# A nanobody against the strand and loop surface of a GAF domain protein

The nanobody covered a patch on a GAF domain-containing protein from Gammaproteobacteria, where two strand segments and the short helical turn between them lay beside a loop bearing isoleucine and proline.

Target sequence: MFNKRLLMNNISELLESLSRNSNHPQDAFSKFYEFVNETIGLKLLTLTTFDISNAVAQRVYSNMPIEYPVSGIKPIEKSTWTEIVLDNHKSFIANNIDDIAKVFSDFKLIQSLGCESVCNLPIVVDGELLGTVNCLDEENYFTAKKIKELEQIKLPAISCFLLNLLKKK

Starting nanobody: QVQLVESGGGLVQPGGSLRLSCAASGFTDNNDPMIWVRQAPGKGPEWIAFIEGEEIKIRDDSTKGRFTISRDNAKNTLYLQMTSLKPEDTALYYCARYNESDNNRIYRGPGTQVTVSS

Modelled complex:
Amino acid sequence: MFNKRLLMNNISELLESLSRNSNHPQDAFSKFYEFVNETIGLKLLTLTTFDISNAVAQRVYSNMPIEYPVSGIKPIEKSTWTEIVLDNHKSFIANNIDDIAKVFSDFKLIQSLGCESVCNLPIVVDGELLGTVNCLDEENYFTAKKIKELEQIKLPAISCFLLNLLKKK
Amino acid sequence: QVQLVESGGGLVQPGGSLRLSCAASGFTDNNDPMIWVRQAPGKGPEWIAFIEGEEIKIRDDSTKGRFTISRDNAKNTLYLQMTSLKPEDTALYYCARYNESDNNRIYRGPGTQVTVSS
């Protein structure tokens, strides 16, 4: 059950955190995870930025940093996934480990963390993809209802990705 | 202060070879990721070759083993060796470098034009 009062309180806490002069973008990403977990609930959340002009990507946040650490820059390998998410700006959803294994070579690590479903949510501003919010949880977690709830995190995600770009200047 | 400058482009016949250079100045970290990217008129950017430390990736689907990447740390220069060039390789080629110690701040050169034409 989605609670609108809880959502508004959590947004206020995120806004307060973003306003502080602190260790951004890392603090913003960490508070964003707390916001998503308190509002929606997720086992694993990572954030990936994309530099389309140089065709590279980077994981910039993980709530499980031992297993999924912040990464170096990686070239973007063209695939069915990049066509869906990067080219067409559509979410990628897989609700069992077998479908994850068709796309993600690290499916064994994913499963070891109790995750058997994924939603890669593209974050788009002015027609440009800034990054993805990568949400993972148990089998069949990403129902149509859950996907609608995830629409609520897009604006907070935009703010965090734009702050990351501001800090890169 | 910090600068990347590409060179070695030009006009070449199909089947020819070119060696592109990306000279770096003002950098202190030899392990930063570096990438060669090309962009043809009216097309999106296409990564060609990537190097980070000793790890190398070459984009296989468009180069088919015709390109190699190397780095000379003493000269602070990244190279792209291109052989068996085809008209579809015609593009502006540029290098980019990500400073991992500075939140992956990007540095990019102005590029060097490669034209493959008979």
């Amino acid at each position: 059950m989605f609670n609108k009062r809880l959502l508004m309180n959590n947004i206020s806490e995120l806004l307060e955190s973003l306003s502080r002069n602190s260790n951004h973008p890392q603090d913003a990403f960490s508070k964003f995870y707390e916001f998503v977990n308190e509002t929606i609930g997720l086992k694993l959340l990572t954030l990936t930025t994309f530099d389309i002009s140089n065709a590279v990507a980077q994981r910039v946040y993980s709530n499980m940093p031992i297993e999924y650490p912040v990464s170096g820059i990686k070239p973007i390998e063209k695939s069915t996934w990049t066509e869906i998410v990067l080219d067409n700006h559509k979410s990628f959803i897989a609700n069992n480990i077998d479908d994850i294994a068709k796309v993600f070579s690290d499916f064994k690590l994913i499963q070891s963390l109790g995750c058997e479903s994924v939603c890669n949510l593209p974050i788009v501003v002015d027609g440009e993809l800034l990054g993805t919010v990568n949400c993972l949880d148990e089998e069949n977690y990403f129902t149509a209802k859950k996907i609608k709830e995830l629409e609520q995190i897009k604006l907070p995600a935009i703010s965090c990705f734009l702050l990351n770009l501001l800090k890169k200047k | 202060q910090v600068q990347l400058v590409e060179s070695g482009g030009g006009l070449v016949q199909p089947g020819g070879s070119l060696r592109l250079s990306c000279a770096a100045s003002g950098f202190t970290d030899n392990n930063d990721p570096m990438i060669w990217v090309r962009q043809a008129p009216g097309k999106g950017p296409e990564w060609i070759a990537f190097i980070e430390g000793e790890e190398i990736k070459i984009r296989d689907d468009s180069t088919k083993g015709r390109f190699t990447i190397s780095r000379d740390n003493a000269k602070n220069t990244l190279y792209l060796q291109m052989t068996s060039l085809k008209p579809e390789d015609t593009a502006l080629y540029y290098c980019a470098r990500y400073n991992e110690s500075d939140n992956n701040r990007i540095y990019r050169g102005p590029g060097t034009q490669v034209t493959v034409s008979s």

Numbering runs sequentially along each chain rather than by an antibody scheme. Initially, binder residues P33, W47, F50 and K57 met the target loop around I73 and P75, while V37, P45 and Y94 met the turn at target S53 and N54. Binder Y98 spanned both regions.

All structures and outcomes came from computation, and none was measured in the laboratory. Each design was made from, and compared with, the best so far, called the reference.

## CDR3 and CDR2 along the target loop

E100W, in CDR3, ranked lower than the start. The glutamate had no steady target contact, and the tryptophan design could not be placed reliably, so contacts did not explain the loss.

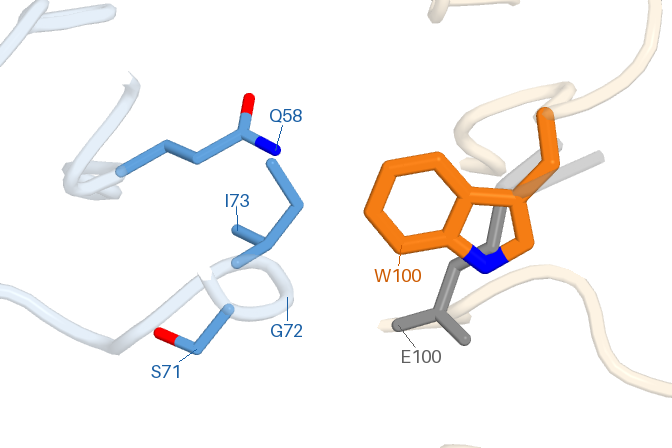
E100W near target Q58, S71, G72 and I73, with the old side chain gray, the new one orange and target residues blue. Only one of the repeated predictions is pictured each time, with dashes for its possible hydrogen bonds; some don't hold up in repeat predictions, and the text doesn't count them.

Y98L, also in CDR3, gave a predicted gain and became the reference. Tyrosine had hydrogen-bonded to target D51 and N54 and touched V56 and I73, whereas leucine lay against G72 and I73. Binder I35 and A96 picked up contacts while others lapsed, suggesting that a smaller side chain let the surfaces settle differently.

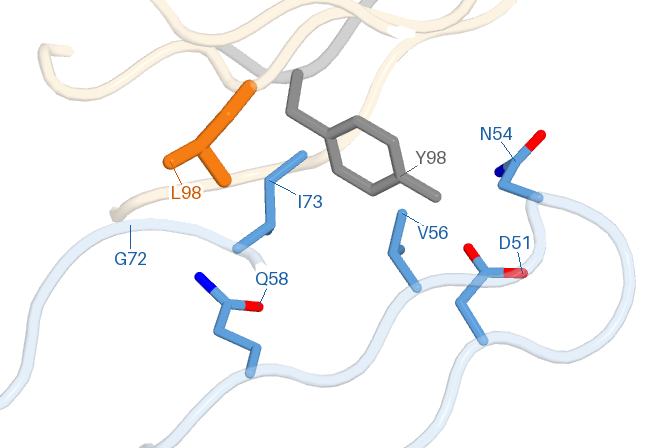
Y98L with target D51, N54, V56, G72 and I73.

F50Y, in CDR2, ranked lower. The ring still rested on target I73 and P75, and it added a hydrogen bond to the I73 backbone. That bond may not have repaid the cost of taking a hydroxyl out of water.

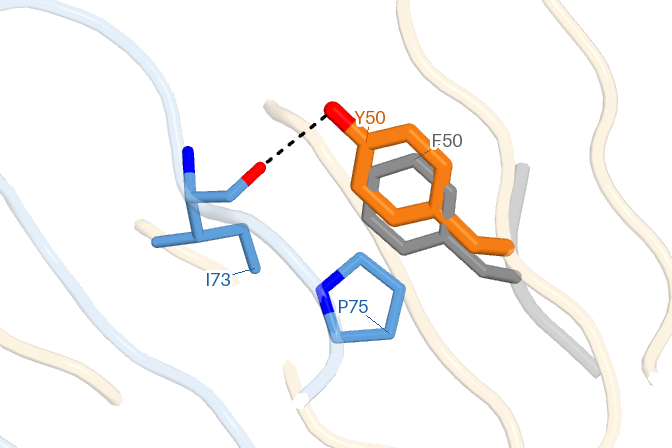
F50Y beside target I73 and P75.

## The CDRs across the turn, strand and loop

Combining R59Y in CDR2 with A96D in CDR3 brought a large predicted loss. The arginine had only grazed target K78, the alanine had sat against N54, and the new design had no dependable pose. Burying a charge at 96 was a plausible cause, but neither change was tested alone.

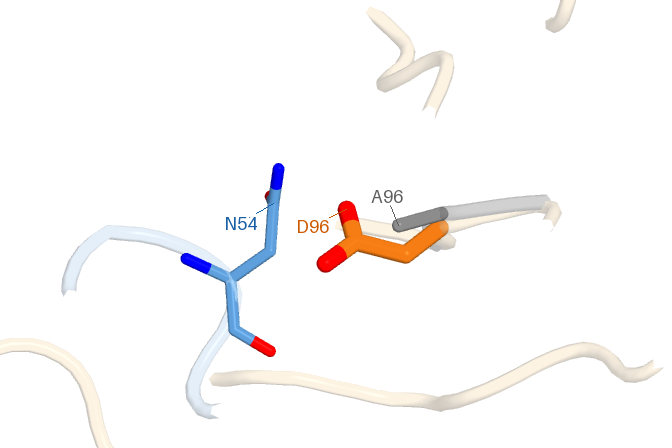
A96D near target N54, with the variant laid onto the earlier pose.

The CDR3 pair L98R and R105D ranked far lower. Leucine had covered target G72 and I73, and binder R105 had hydrogen-bonded to the backbone of target K168. No convincing complex emerged, and the two effects could not be separated.

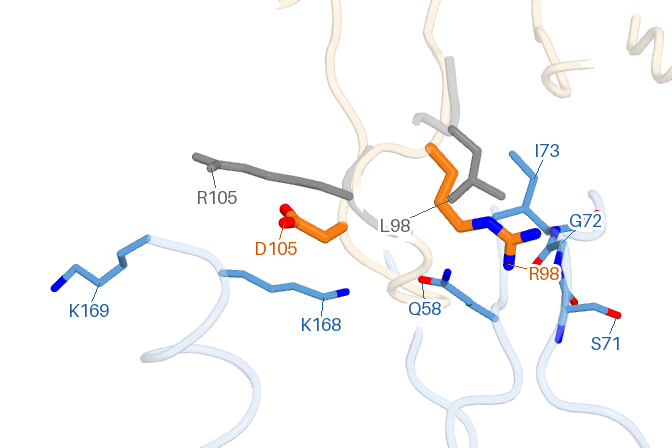
L98R and R105D laid onto the earlier pose, near target G72, I73 and K168.

I35Y, in CDR1, caused a large predicted loss. Isoleucine had fitted against target V56 and P75, while with tyrosine the binder's placement became uncertain. The ring was probably too bulky for that space.

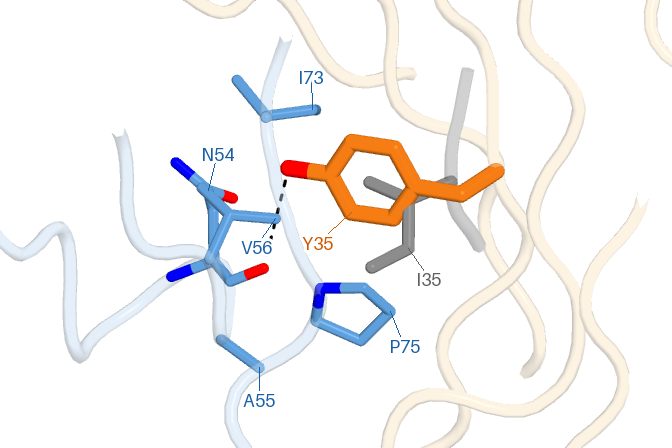
I35Y among target N54, V56, I73 and P75.

R59D with L98D ranked higher, and both were carried forward. Position 59 lost its faint touch on target K78. Aspartate 98 kept leucine's contacts with target G72 and I73 and added a hydrogen bond to the I73 backbone, while binder P33, I35 and F50 extended their contact with the loop. A short polar group may suit that backbone, although neither change was isolated.

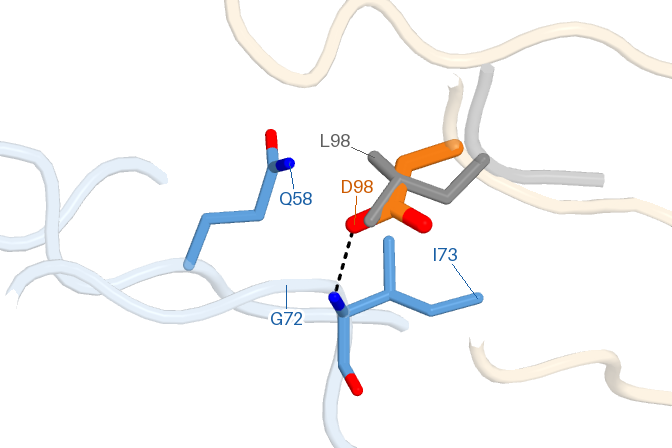
L98D with target Q58, G72 and I73.

A96N ranked far lower than this new reference. Alanine had lightly brushed target N54 and I73, whereas asparagine pressed against N54 and hydrogen-bonded to its backbone. However, binder F50 lost target I73 and binder I106 lost target D51, so the larger side chain seemed to disturb the surrounding fit.

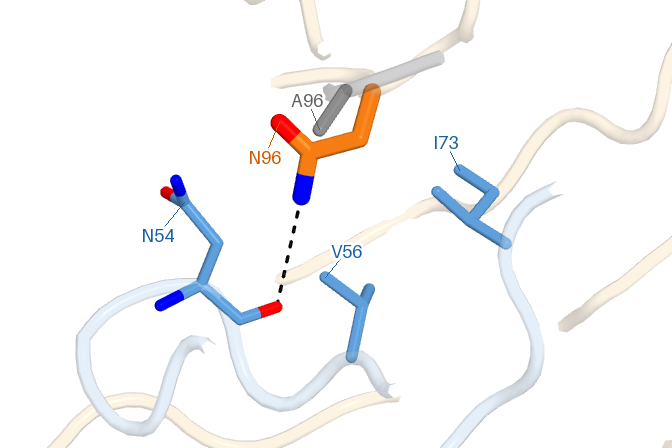
A96N beside target N54, V56 and I73.

D98W produced a predicted loss. Tryptophan touched target N54, V56 and I73 but gave up G72 and the bond to the I73 backbone. Binder I35 also lost target V56 and I73. Like the original tyrosine, a large ring here may have kept I35 from the surface.

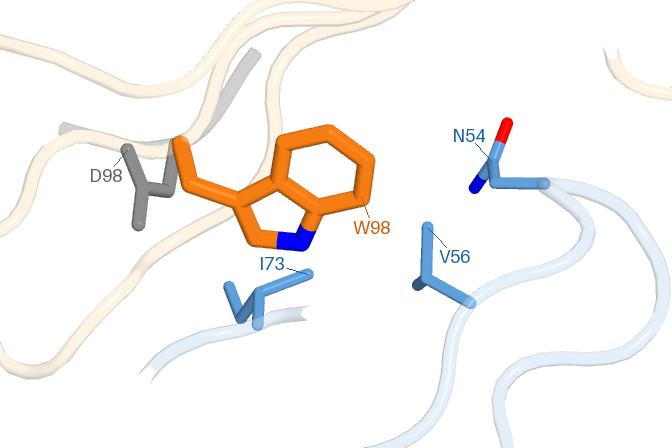
D98W with target N54, V56 and I73, the old binder laid onto the new pose.

F50Y, tried now alongside D59 and D98, ranked lower again. Tyrosine hydrogen-bonded to target K74 and stayed against K74 and P75, but lost phenylalanine's contact with I73. In both settings, this part of the loop appeared to prefer a purely nonpolar ring.

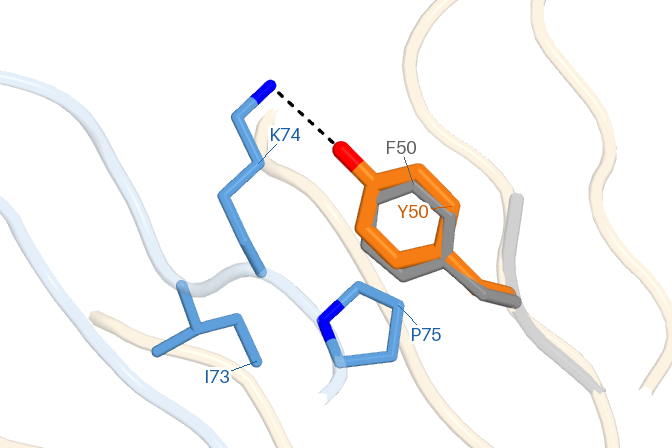
F50Y against target I73, K74 and P75.

With I106L, in CDR3, came a predicted loss. Isoleucine had touched target D51, Q58 and I73; leucine touched N54 and I73. Binder I35 and F50 both lost target I73, and binder N104 lost its backbone hydrogen bond to target Q58. Since the two side chains are the same size, the position of the branch probably mattered.

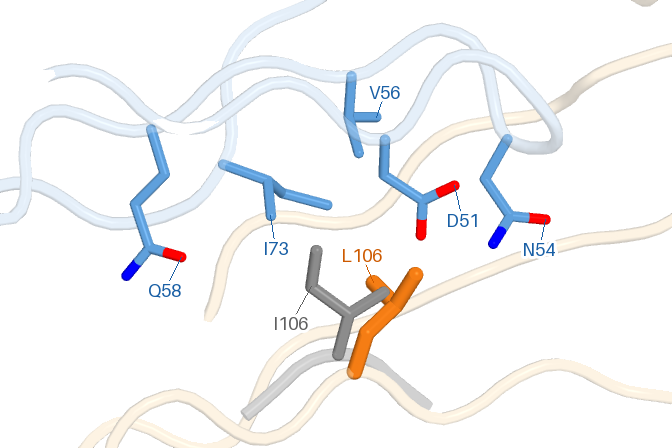
I106L among target D51, N54, Q58 and I73.

A96M ranked lower. Methionine lay against target N54 and V56, where alanine had made only slight contact with the target. Binder I35 lost target V56, binder F50 lost target I73, and the hydrogen bond from binder Y94 moved from target S53 to N54. Extra bulk at 96 again seemed to come at the expense of other contacts.

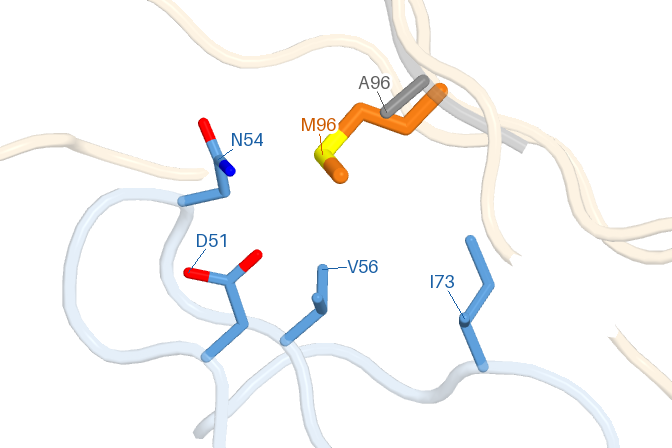
A96M with target D51, N54, V56 and I73.

## CDR3 beside target Q58

N104R gave a predicted gain and joined the reference. Arginine kept the backbone hydrogen bond to target Q58 and also reached G72, while binder D98 gained a hydrogen bond to Q58. The longer side chain may have helped by lying along the edge of the loop.

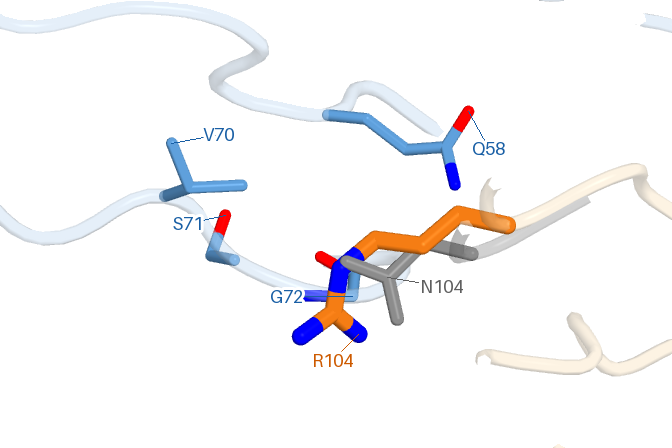
N104R near target Q58, V70, S71 and G72.

R104A ranked far lower. Arginine had engaged target Q58 and G72, but the alanine design yielded no trustworthy arrangement. Because alanine can make the same backbone bond, the result suggested that the side chain itself contributed.

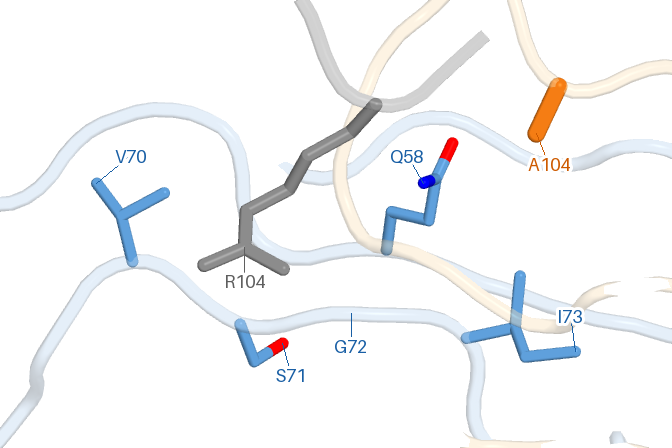
R104A laid onto the earlier pose, near target Q58, G72 and I73.

Together, R104K and R105K ranked about level with the reference and were not kept. Lysine 104 preserved the backbone bond to target Q58 and leaned on V70 and S71 instead of G72. Lysine 105 merely skimmed target K168, losing arginine's hydrogen bond there. As a pair, other long, positive side chains appeared acceptable.

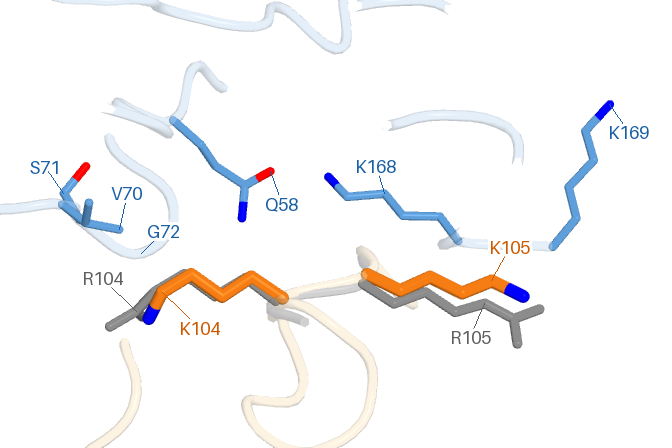
R104K and R105K with target Q58, V70, S71 and K168.

## Around target I73 and K74

P33I, in CDR1, led to a large predicted loss. Both residues touched target G72 and I73, but with isoleucine, binder F50 lost I73, and binder D98 lost G72 and its bond to the I73 backbone. Proline's compact, rigid ring may have helped hold the target loop in register with these neighbors.

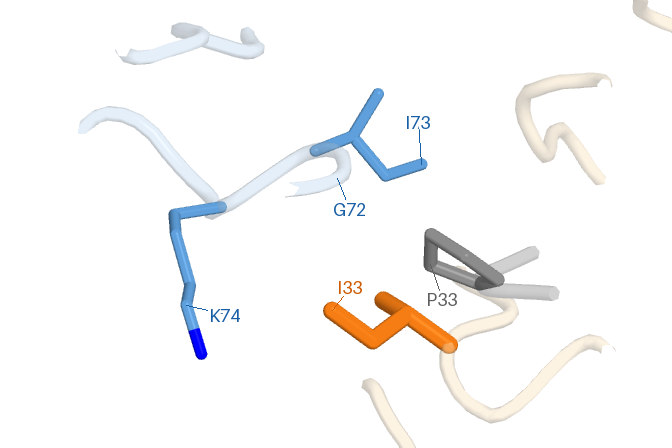
P33I beside target G72, I73 and K74.

E52D, in CDR2, left the ranking essentially unchanged, so glutamate stayed. Its salt bridge to target K74 disappeared with the shorter aspartate, which had no steady partner. That charge pair probably contributed little, as is common for salt bridges exposed to water.

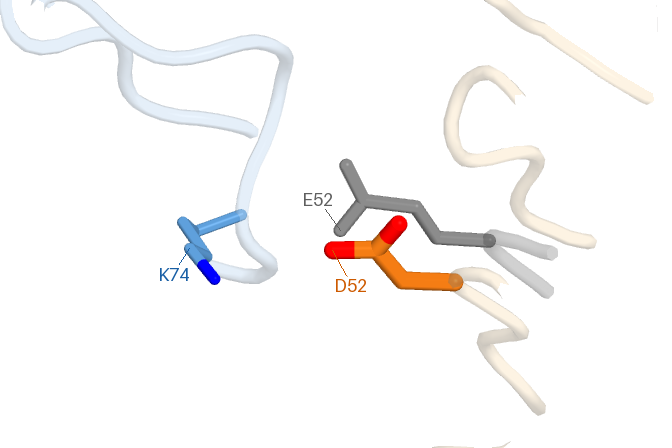
E52D near target K74.

R97K, in CDR3, brought neither a predicted gain nor a loss and was not adopted. Either residue only grazed target I73. Binder R105 lost its hydrogen bond to the backbone of target K168, suggesting that this bond was dispensable.

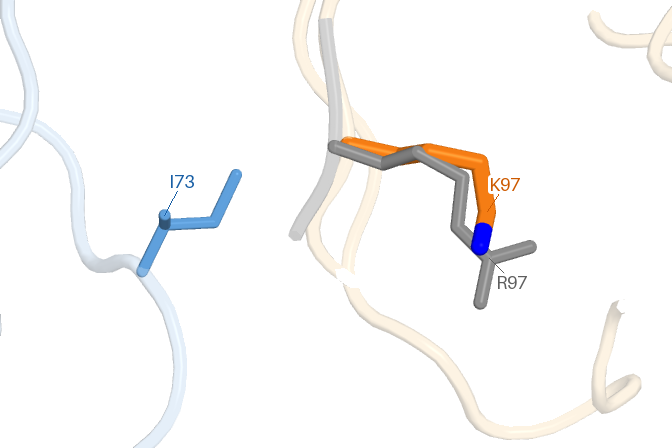
R97K near target I73.

## The whole interface

The best design carried R59D, Y98D and N104R, ranked far higher than the start, and had a confidently predicted interface.

Final nanobody: QVQLVESGGGLVQPGGSLRLSCAASGFTDNNDPMIWVRQAPGKGPEWIAFIEGEEIKIDDDSTKGRFTISRDNAKNTLYLQMTSLKPEDTALYYCARDNESDNRRIYRGPGTQVTVSS

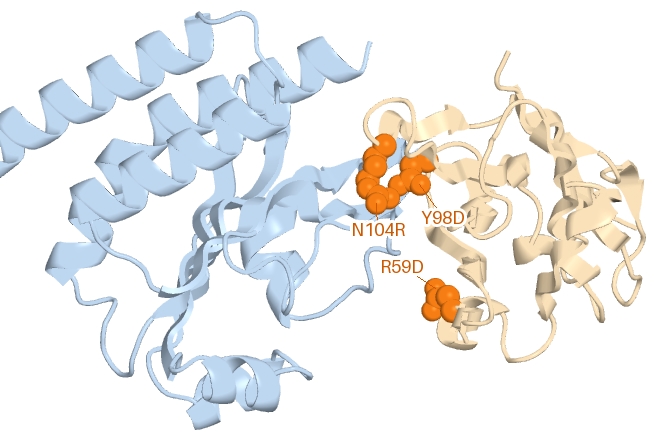
The final complex, with the target pale blue, the binder pale orange and side chains that differ from the start as orange spheres.

The predictions favored a close fit around the target loop from G72 to P75 and the nearby strand residues. On the binder, this meant proline at 33, isoleucine at 35 and 106, and phenylalanine at 50. Framework residues P45, W47 and Y94 also made contact but were never varied.

In CDR3, the preferred residues were a small alanine at 96, a short aspartate at 98 able to hydrogen-bond to target Q58 and the I73 backbone, and a long, positive side chain at 104. Conservative changes at binder 52, 97 and 105 were tolerated.

The predictions argued against bulk at binder 35 or 96, large rings at 98, tryptophan at 100, a hydroxyl at 50, isoleucine at 33, leucine at 106 and alanine at 104. An added hydrogen bond was no guarantee of a predicted gain, and designs that loosened the packing around target I73 ranked lower.